# Mutating a nanobody against a bacterial VOC family protein

The target is a bacterial VOC family protein, or possibly one domain of it: MNPPSSPARILAYDHIGIRVSDRRRAMAFYQALGFVESASFPLFEANEMLSPDGVRINLIFNGARTRDAHNVLLDAPVKRPGMTHPAFIVDDLQALQRWLGEEGIVITEGPHHIGPRRVALFIRDPDGNVLEFNQLVEGDAQ

The starting nanobody, numbered sequentially along its chain: QVQLQESGGGLVQAGGSLRLSCAASGSLSRFKQVGWYRQAPGKQREFVAISFFGRTAEAGSVKGRFTISRDNAKNTVYLQMNSLEPEDTAVYYCNVLRRLQNYWGQGTQVTVSA

A model of the two together, with the target as the first chain:
């Protein structure tokens, strides 16, 4: 009996799905970050969003809307397991920070260093989903 | 409020070219995201091209044929459309986003005959 061939390989990260409530509000928010709709999946109440540099996310439009945009993982006193947020790399965090201010998007945490080679900031979308943005910085060589 | 006015549409034979223009009522340099969308009869409005902080992307169906550009001095966004096909027949809309609001022009008709 010949041994089986190599198992299937996980080749790359493709996207994250983000559940949102209001399509128009969510679309405007993610468009302000550079995303455009590249495909629509109406039977799944979802779409595909792409940035000009090919970063992919899916929006899933069947979320219940809450008044305070509560994040069920981060805003609860009991920290339950789950996926907390996506993180993206950007080329210029200061330029992003100025743009977020122009758009009226509040920075909820940072910017601050996460280790010697990374500066990060965090925002929330209108439904309370957390997004992290990182700039890779050149630290001193060790 | 920003006002947008498209022009440059018309009738063209397949294989032809058109350049659409979109005049903005304020300083276009304040808009980091400008775009073009289109709507064919009986279909939903669909993405065509975007410029975001100077980086551009086009829908797959028009990639290599359509190019978005902007001239901030003239407060004008352009869509250069080459190698036009009958499937490109639609009303074309200029778009800007500001403070999480999308603003649209009135649209300009492009008709591509076989």
């Amino acid at each position: 009996m010949n041994p089986p061939s190599s198992p299937a390989r996980i080749l790359a990260y493709d996207h994250i799905g983000i559940r949102v409530s209001d399509r128009r509000r969510a679309m405007a928010f993610y468009q302000a970050l550079g995303f455009v709709e590249s495909a629509s999946f109406p039977l799944f109440e979802a779409n595909e969003m792409l940035s000009p540099d090919g970063v992919r996310i899916n929006l899933i439009f069947n979320g219940a809307r809450t008044r305070d945009a509560h994040n069920v993982l981060l805003d609860a006193p009991v920290k339950r397991p789950g996926m907390t947020h996506p993180a993206f790399i950007v080329d210029d965090l200061q330029a992003l920070q100025r743009w977020l201010g122009e758009e009226g998007i509040v920075i909820t945490e940072g910017p601050h260093h996460i280790g010697p080679r990374r500066v990060a900031l965090f925002i929330r979308d209108p439904d309370g989903n957390v997004l992290e943005f990182n700039q890779l910085v050149e630290g001193d060589a060790q | 409020q920003v006002q947008l006015q498209e022009s440059g549409g018309g009738l063209v034979q397949a294989g032809g070219s058109l350049r659409l223009s979109c005049a903005a009522s304020g300083s276009l340099s304040r808009f980091k995201q400008v775009g073009w969308y289109r709507q064919a009869p009986g279909k939903q409005r669909e993405f065509v091209a975007i410029s975001f902080f100077g980086r551009t992307a086009e829908a797959g169906s028009v990639k290599g044929r359509f190019t978005i550009s902007r001239d901030n001095a003239k407060n004008t966004v352009y869509l250069q459309m080459n190698s036009l096909e009958p499937e490109d027949t639609a009303v074309y809309y200029c778009n800007v986003l500001r403070r999480l609001q999308n603003y649209w022009g009135q649209g300009t008709q492009v008709t591509v005959s076989a």

Every structure and binding outcome here comes from a computed prediction rather than a measurement.

## Trial 1

If Lys32 to Leu and Leu97 to Phe go into the binder, is the complex more or less stable?

Prediction: Far less stable. Lys32 rests against the target's Trp99, which the shorter leucine only grazes. Phe97 keeps leucine's target partners, Ala28, Gln31 and Ala32, but the binder's Tyr37 loses its hydrogen bond to Gln31. Reduced contact with the tryptophan may contribute, though neither mutation is tested alone.

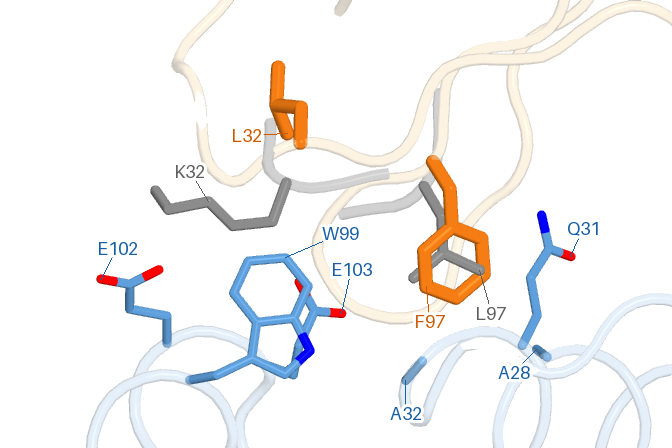
Leu97 to Phe and Lys32 to Leu, with old side chains gray, new ones orange, and target residues, including Gln31 and Trp99, blue. Only one of the repeated predictions is pictured each time, with dashes for its possible hydrogen bonds; the text goes by what most predictions agree on, which may be fewer bonds.

## Trial 2

How does binding shift, if at all, with Gln33 to Asn, Phe53 to Leu and Leu97 to Met in the binder?

Prediction: It hardly shifts, and the parent stays. Asn33 gives up glutamine's packing against target Gln31 but keeps the hydrogen bond to its backbone. Leu53 still meets target Trp99, and Met97 covers the same helical patch as leucine. Each replacement preserves polar or hydrophobic character, which may explain the tolerance.

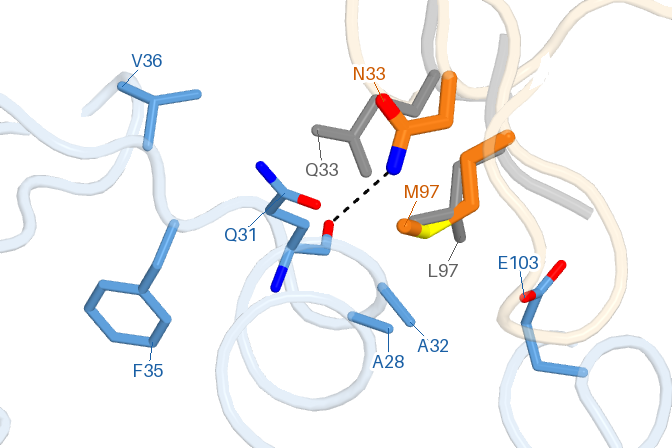
Leu97 to Met and Gln33 to Asn beside target Ala28, Gln31 and Ala32.

## Trial 3

Are the binder mutations Phe53 to Val, Thr56 to Phe and Leu100 to Met a help, a hindrance or neither?

Prediction: A hindrance. Val53 loses phenylalanine's contact with target Trp99, probably for lack of reach. Phe56, like threonine, only brushes target Pro52, and Met100 keeps leucine's contacts. Elsewhere, the binder's Lys32 gains a salt bridge to target Glu102, but its Phe52 and Leu97 each lose a contact with a target alanine.

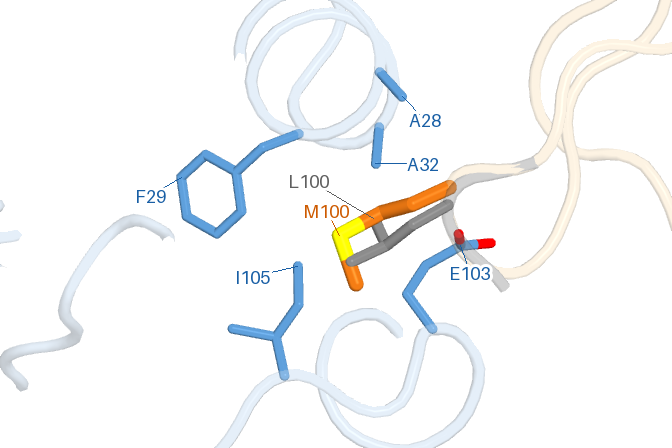
Leu100 to Met beside target Ala28, Phe29 and Ile105.

## Trial 4

Does the binder gain or lose affinity with Arg55 to Phe, Leu100 to Phe and Asn102 to Ser?

Prediction: It loses a great deal. In the parent, Arg55 forms a salt bridge with target Asp53, Leu100 nestles against target Ala28, Phe29 and Ile105, and Asn102 hydrogen-bonds to target Gln31. The variant cannot be placed reliably, so lost charge, added bulk and shortened reach are only possible causes.

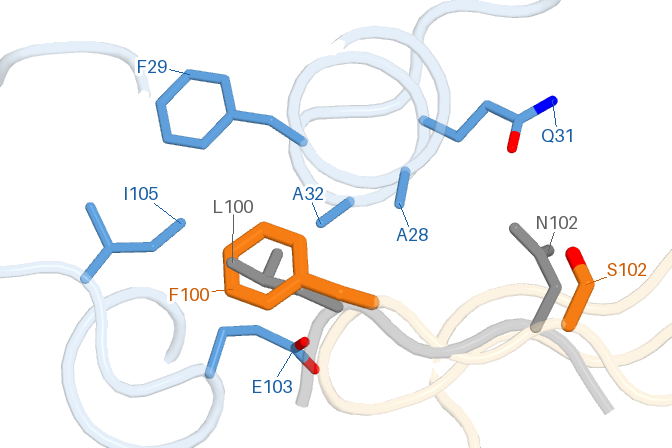
Leu100 to Phe and Asn102 to Ser near target Phe29, Gln31 and Ile105.

## Trial 5

Are Lys32 to Met, Phe52 to His and Arg98 to Tyr in the binder likely to hurt the interaction?

Prediction: Yes, badly. The parent's Lys32 lies against target Trp99, its Phe52 covers target Ala32, Leu33 and Gly34, and its Arg98 skims target Glu103. Removing two positive charges near the target's glutamates could be costly, but no dependable structure emerges to support that idea.

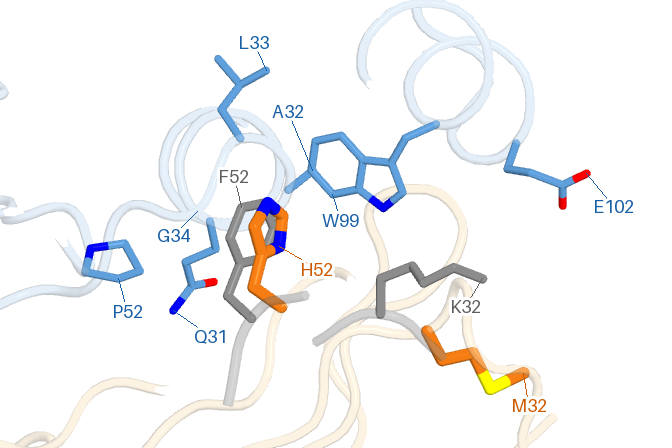
Phe52 to His and Lys32 to Met near target Leu33, Gly34 and Trp99.

## Trial 6

With Phe53 to Trp, Arg55 to Gln and Leu100 to Ile in the binder, is the complex more or less stable?

Prediction: Much less stable. Trp53 keeps contact with target Trp99 and also reaches Ala95, while Ile100 retains leucine's partners. Gln55 trades the salt bridge to target Asp53 for a hydrogen bond. Losing that charge pair is a plausible cause, although the two new hydrophobic shapes could also matter.

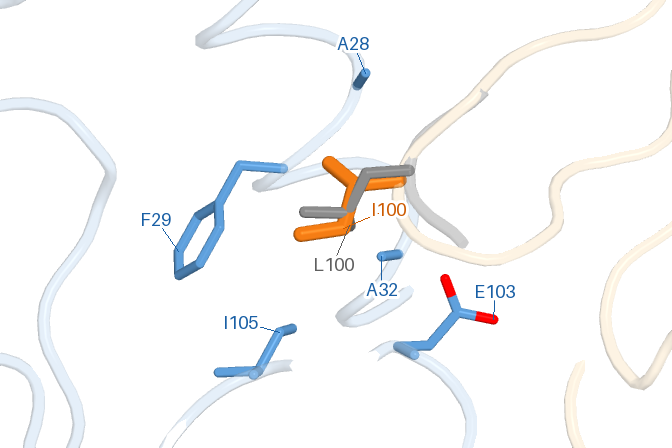
Leu100 to Ile beside target Ala28, Phe29 and Ile105.

## Trial 7

Which way, if any, does binding move when the binder takes Arg55 to Glu and Leu100 to Tyr?

Prediction: Sharply downward. The bound arrangement is uncertain, but chemistry suggests two problems. Glu55 would put a negative charge where arginine pairs with target Asp53. Tyr100 would bring a large, hydroxyl-tipped ring to leucine's hydrophobic seat by target Phe29 and Ile105.

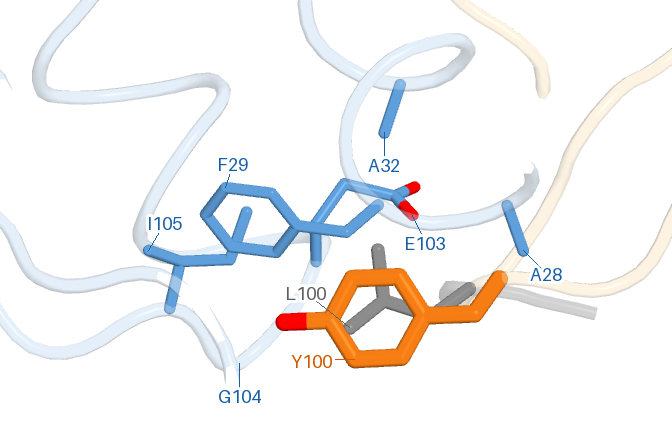
Leu100 to Tyr near target Phe29, Glu103 and Ile105.

## Trial 8

What is the verdict on the binder mutations Phe52 to Val, Leu97 to Tyr and Arg99 to Leu: help, hindrance or neither?

Prediction: A major hindrance. The parent's Phe52 and Leu97 both touch target Ala32, and its Arg99 backbone hydrogen-bonds to target Glu103. Valine might leave a gap while tyrosine crowds the helix, but the variant's position is too uncertain to tell.

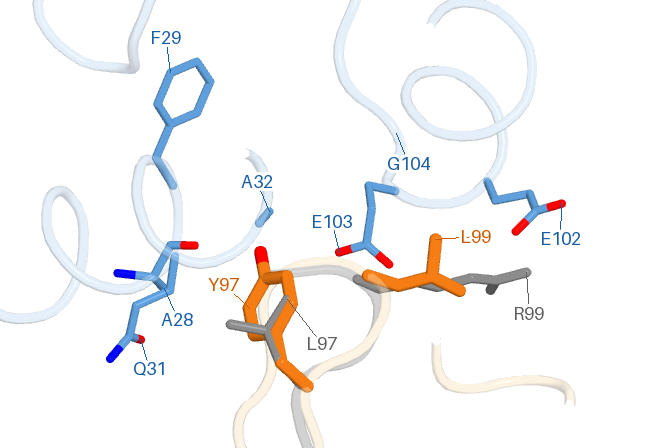
Leu97 to Tyr and Arg99 to Leu, overlaid on the parent's pose, near target Gln31, Ala32 and Glu103.

## Trial 9

Does a binder carrying Phe31 to Tyr, Gln33 to Asn and Leu97 to Phe gain or lose affinity?

Prediction: Neither, so the parent stays. Position 31 has no lasting target contact with either ring, and Asn33 keeps the bond to the backbone of target Gln31. As in trial 1, Phe97 retains its packing while the binder's Tyr37 loses its hydrogen bond. Tolerance here casts suspicion on Lys32 to Leu in that earlier result.

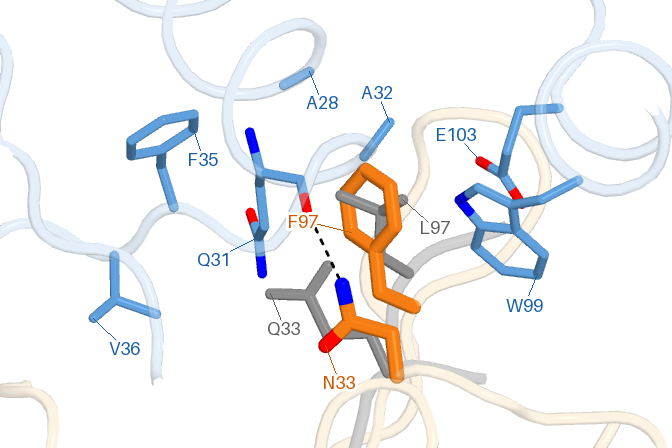
Leu97 to Phe and Gln33 to Asn beside target Ala28, Gln31 and Ala32.

## Trial 10

Is the interaction likely to suffer from Phe52 to Leu, Arg99 to Ser and Asn102 to Lys in the binder?

Prediction: Yes, severely. The mutations remove the ring lying over target Ala32 to Gly34, shorten the residue bonded to target Glu103, and replace a neutral partner of target Gln31 with a long, charged one. Without a trustworthy pose, the cause stays open.

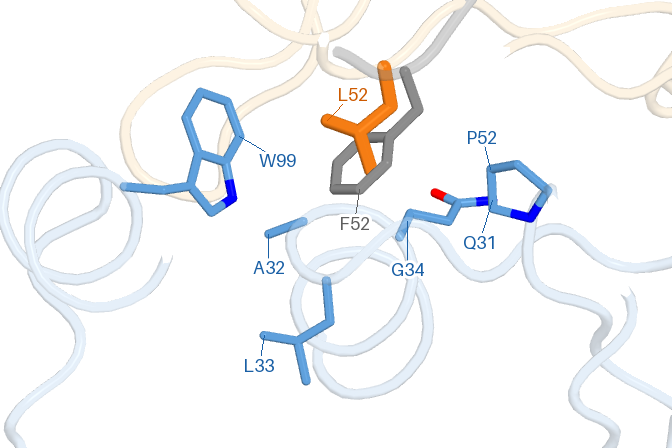
Phe52 to Leu near target Ala32, Leu33 and Gly34.

## Trial 11

If the binder receives Phe52 to Gln, Arg99 to Lys and Asn102 to Thr, does the complex become more or less stable?

Prediction: Far less stable. The same parent contacts are at stake, and again the new ones cannot be established. Lys99 preserves the charge, but Gln52 offers less hydrophobic surface, and Thr102 may not reach target Gln31 as asparagine does.

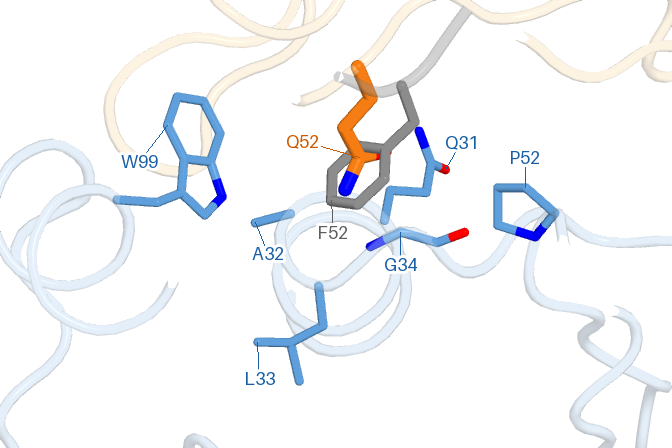
Phe52 to Gln near target Ala32, Leu33 and Gly34.

## Trial 12

How does binding respond, if at all, to Gln33 to Asn and Arg98 to Tyr in the binder?

Prediction: It shifts upward, and both mutations enter the parent. Asn33 keeps the hydrogen bond to the backbone of target Gln31 while shedding glutamine's packing. Tyr98, like arginine, only skims target Glu103. These contacts do not explain the gain.

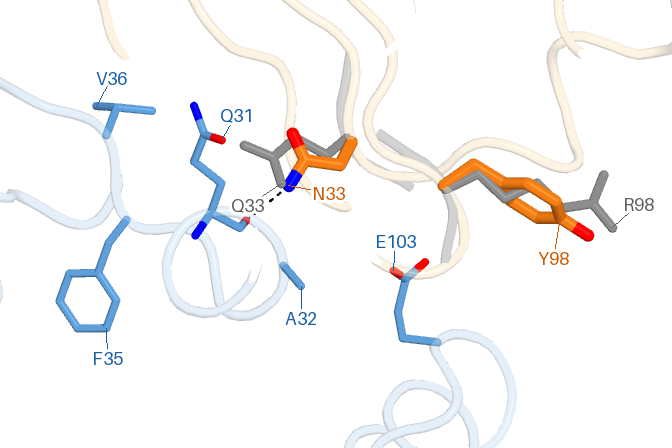
Gln33 to Asn and Arg98 to Tyr near target Gln31 and Glu103.

## Trial 13

Do Phe52 to His, Phe53 to Leu and Gln101 to Val help this new parent, hinder it or do neither?

Prediction: They help, and all three are carried forward. His52 loses phenylalanine's contact with target Ala32, keeps Leu33, Gly34 and Trp99, and adds a hydrogen bond to the Gly34 backbone. Leu53 stays against Trp99, and position 101 still makes no steady contact.

Elsewhere, the binder's Lys32 gains a salt bridge to target Glu102, and its Asn33 and Asn95 gain hydrogen bonds to target Gln31 as Tyr37 loses one. This polar network may explain the improvement. His52 also appears in the much poorer trial 5 variant, so its company seems to matter.

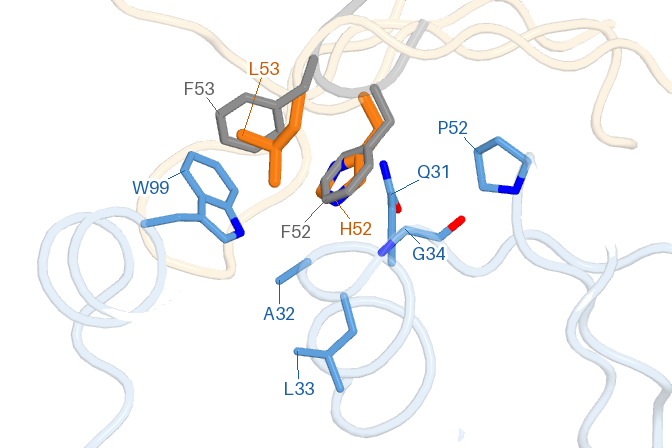
Phe52 to His and Phe53 to Leu beside target Leu33, Gly34 and Trp99.

## Trial 14

Is affinity gained or lost with Ile50 to Ser, Arg99 to Pro and Asn102 to Ala in the binder?

Prediction: It is lost, by a wide margin. No reliable pose emerges, so the reasons are inferred. Serine gives up isoleucine's hydrophobic bulk against target Val36, and alanine cannot reproduce asparagine's bond to target Gln31. Proline, rigid and lacking a backbone NH, could disrupt Arg99's hydrogen bonds to target Glu102 and Glu103.

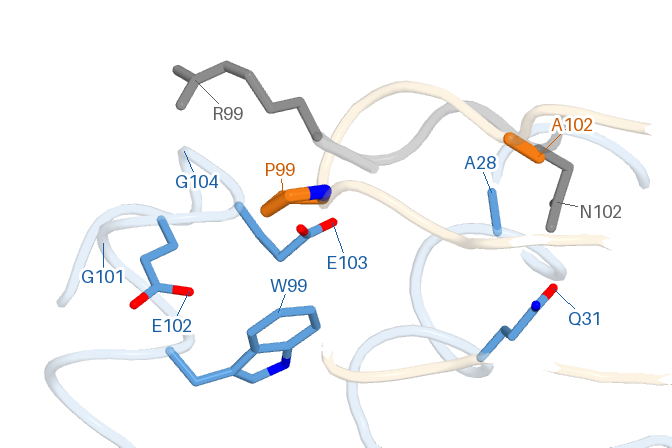
Arg99 to Pro and Asn102 to Ala, overlaid on the parent's pose, near target Gln31, Glu102 and Glu103.

## Trial 15

Would Leu53 to Phe and Arg99 to Thr in the binder be likely to hurt the interaction?

Prediction: Yes, greatly. Phe53 touches target Glu102 as well as Trp99. Thr99 keeps the backbone bond to target Glu103 but loses arginine's bond to Glu102. The binder's Lys32 loses both its Trp99 contact and its salt bridge, while hydrogen bonds rearrange at Asn33 and His52. Earlier parents accommodate Phe53, so the combined disturbance is a likelier explanation than the ring alone.

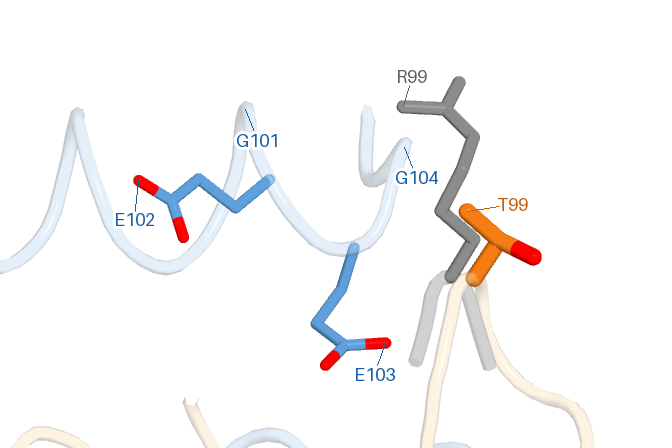
Arg99 to Thr beside target Glu102 and Glu103.

## Trial 16

Do Leu53 to Gly and Leu97 to Ile in the binder make the complex more or less stable?

Prediction: Much less stable. Gly53 has no side chain to lay against target Trp99, and Ile97, branching closer to the backbone, loses target Ala28. The binder's Asn33 and His52 each drop a hydrogen bond, although Tyr37 regains one. Thinner packing on both target helices probably contributes.

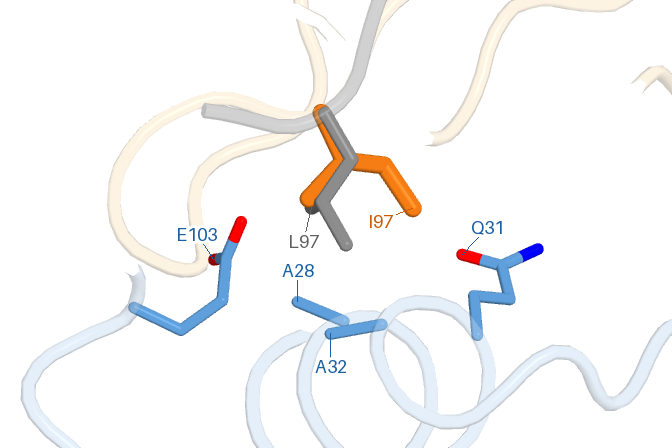
Leu97 to Ile beside target Ala28, Gln31 and Ala32.

## Trial 17

Does binding shift when the binder takes Phe31 to Tyr, Ala57 to Gly and Tyr98 to Arg?

Prediction: It shifts upward, and this variant becomes the parent. Position 31 still has no steady target contact, and the restored Arg98 only grazes target Glu103, as tyrosine does. Gly57 loses most of alanine's contact with target Pro52, and the binder's His52 loses its bond to target Gly34. The contacts offer no clear reason for the improvement.

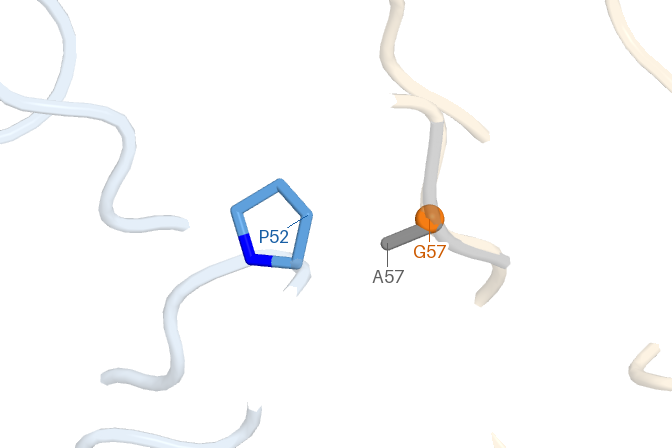
Ala57 to Gly beside target Pro52.

## Trial 18

Are Leu53 to Arg and Leu97 to Ile in the binder a help, a hindrance or neither?

Prediction: A large hindrance. Arginine puts a charge where leucine meets target Trp99, and isoleucine reshapes the side chain facing target Ala28, Gln31 and Ala32. The new contacts are too uncertain to describe. Both Ile97 variants fare poorly, but both also alter position 53, so the effects cannot be separated.

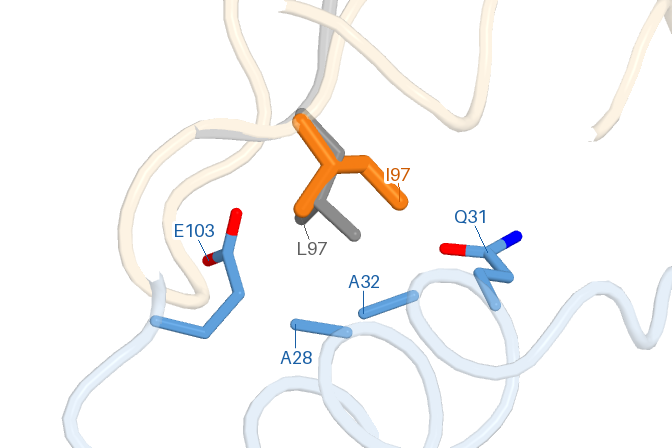
Leu97 to Ile near target Ala28, Gln31 and Ala32.

## What this target wants from a binder

The best design comes from trial 17 and is predicted to bind far better than the start. It carries Phe31 to Tyr, Gln33 to Asn, Phe52 to His, Phe53 to Leu, Ala57 to Gly and Gln101 to Val.

Its sequence: QVQLQESGGGLVQAGGSLRLSCAASGSLSRYKNVGWYRQAPGKQREFVAISHLGRTGEAGSVKGRFTISRDNAKNTVYLQMNSLEPEDTAVYYCNVLRRLVNYWGQGTQVTVSA

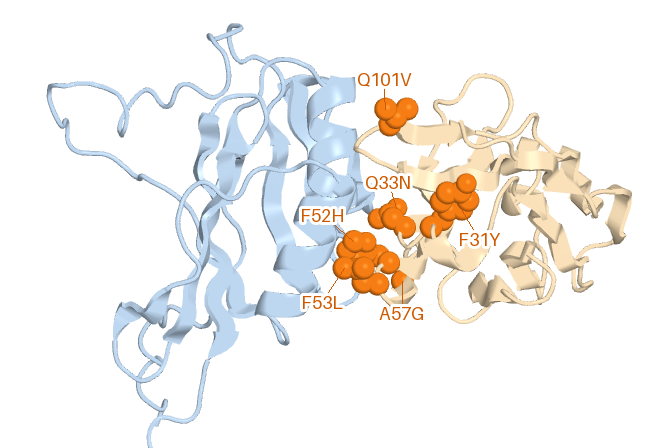
The final complex, with the target pale blue, the binder pale orange and side chains that differ from the start as orange spheres.

Every trial combines mutations, so preferences at single positions are inferences. The predictions favor medium-sized hydrophobic side chains against the target's helices: Leu53 on Trp99, Leu97 on Ala28, Gln31 and Ala32, and Leu100 on Phe29 and the nearby loop residue Ile105. Position 97 also accepts Met or Phe in some combinations. The binder's Phe47 and Ile50 cover target Val36, and a ring at position 52, histidine in the best design, covers target Leu33 and Gly34.

Around that packing, the predictions favor complementary polar groups. The amides of binder Asn33, Asn95 and Asn102 hydrogen-bond to target Gln31. Positive residues meet the target's acidic ones: Lys32 pairs with Glu102 while resting on Trp99, Arg55 pairs with Asp53, and Arg99 lies against Glu103, which also bonds to the binder's backbone at positions 99 and 100.

The combinations to avoid, by these predictions, are those that remove these positive charges, replace Leu100 or Asn102, take the ring from position 52, or put a small or charged side chain at position 53.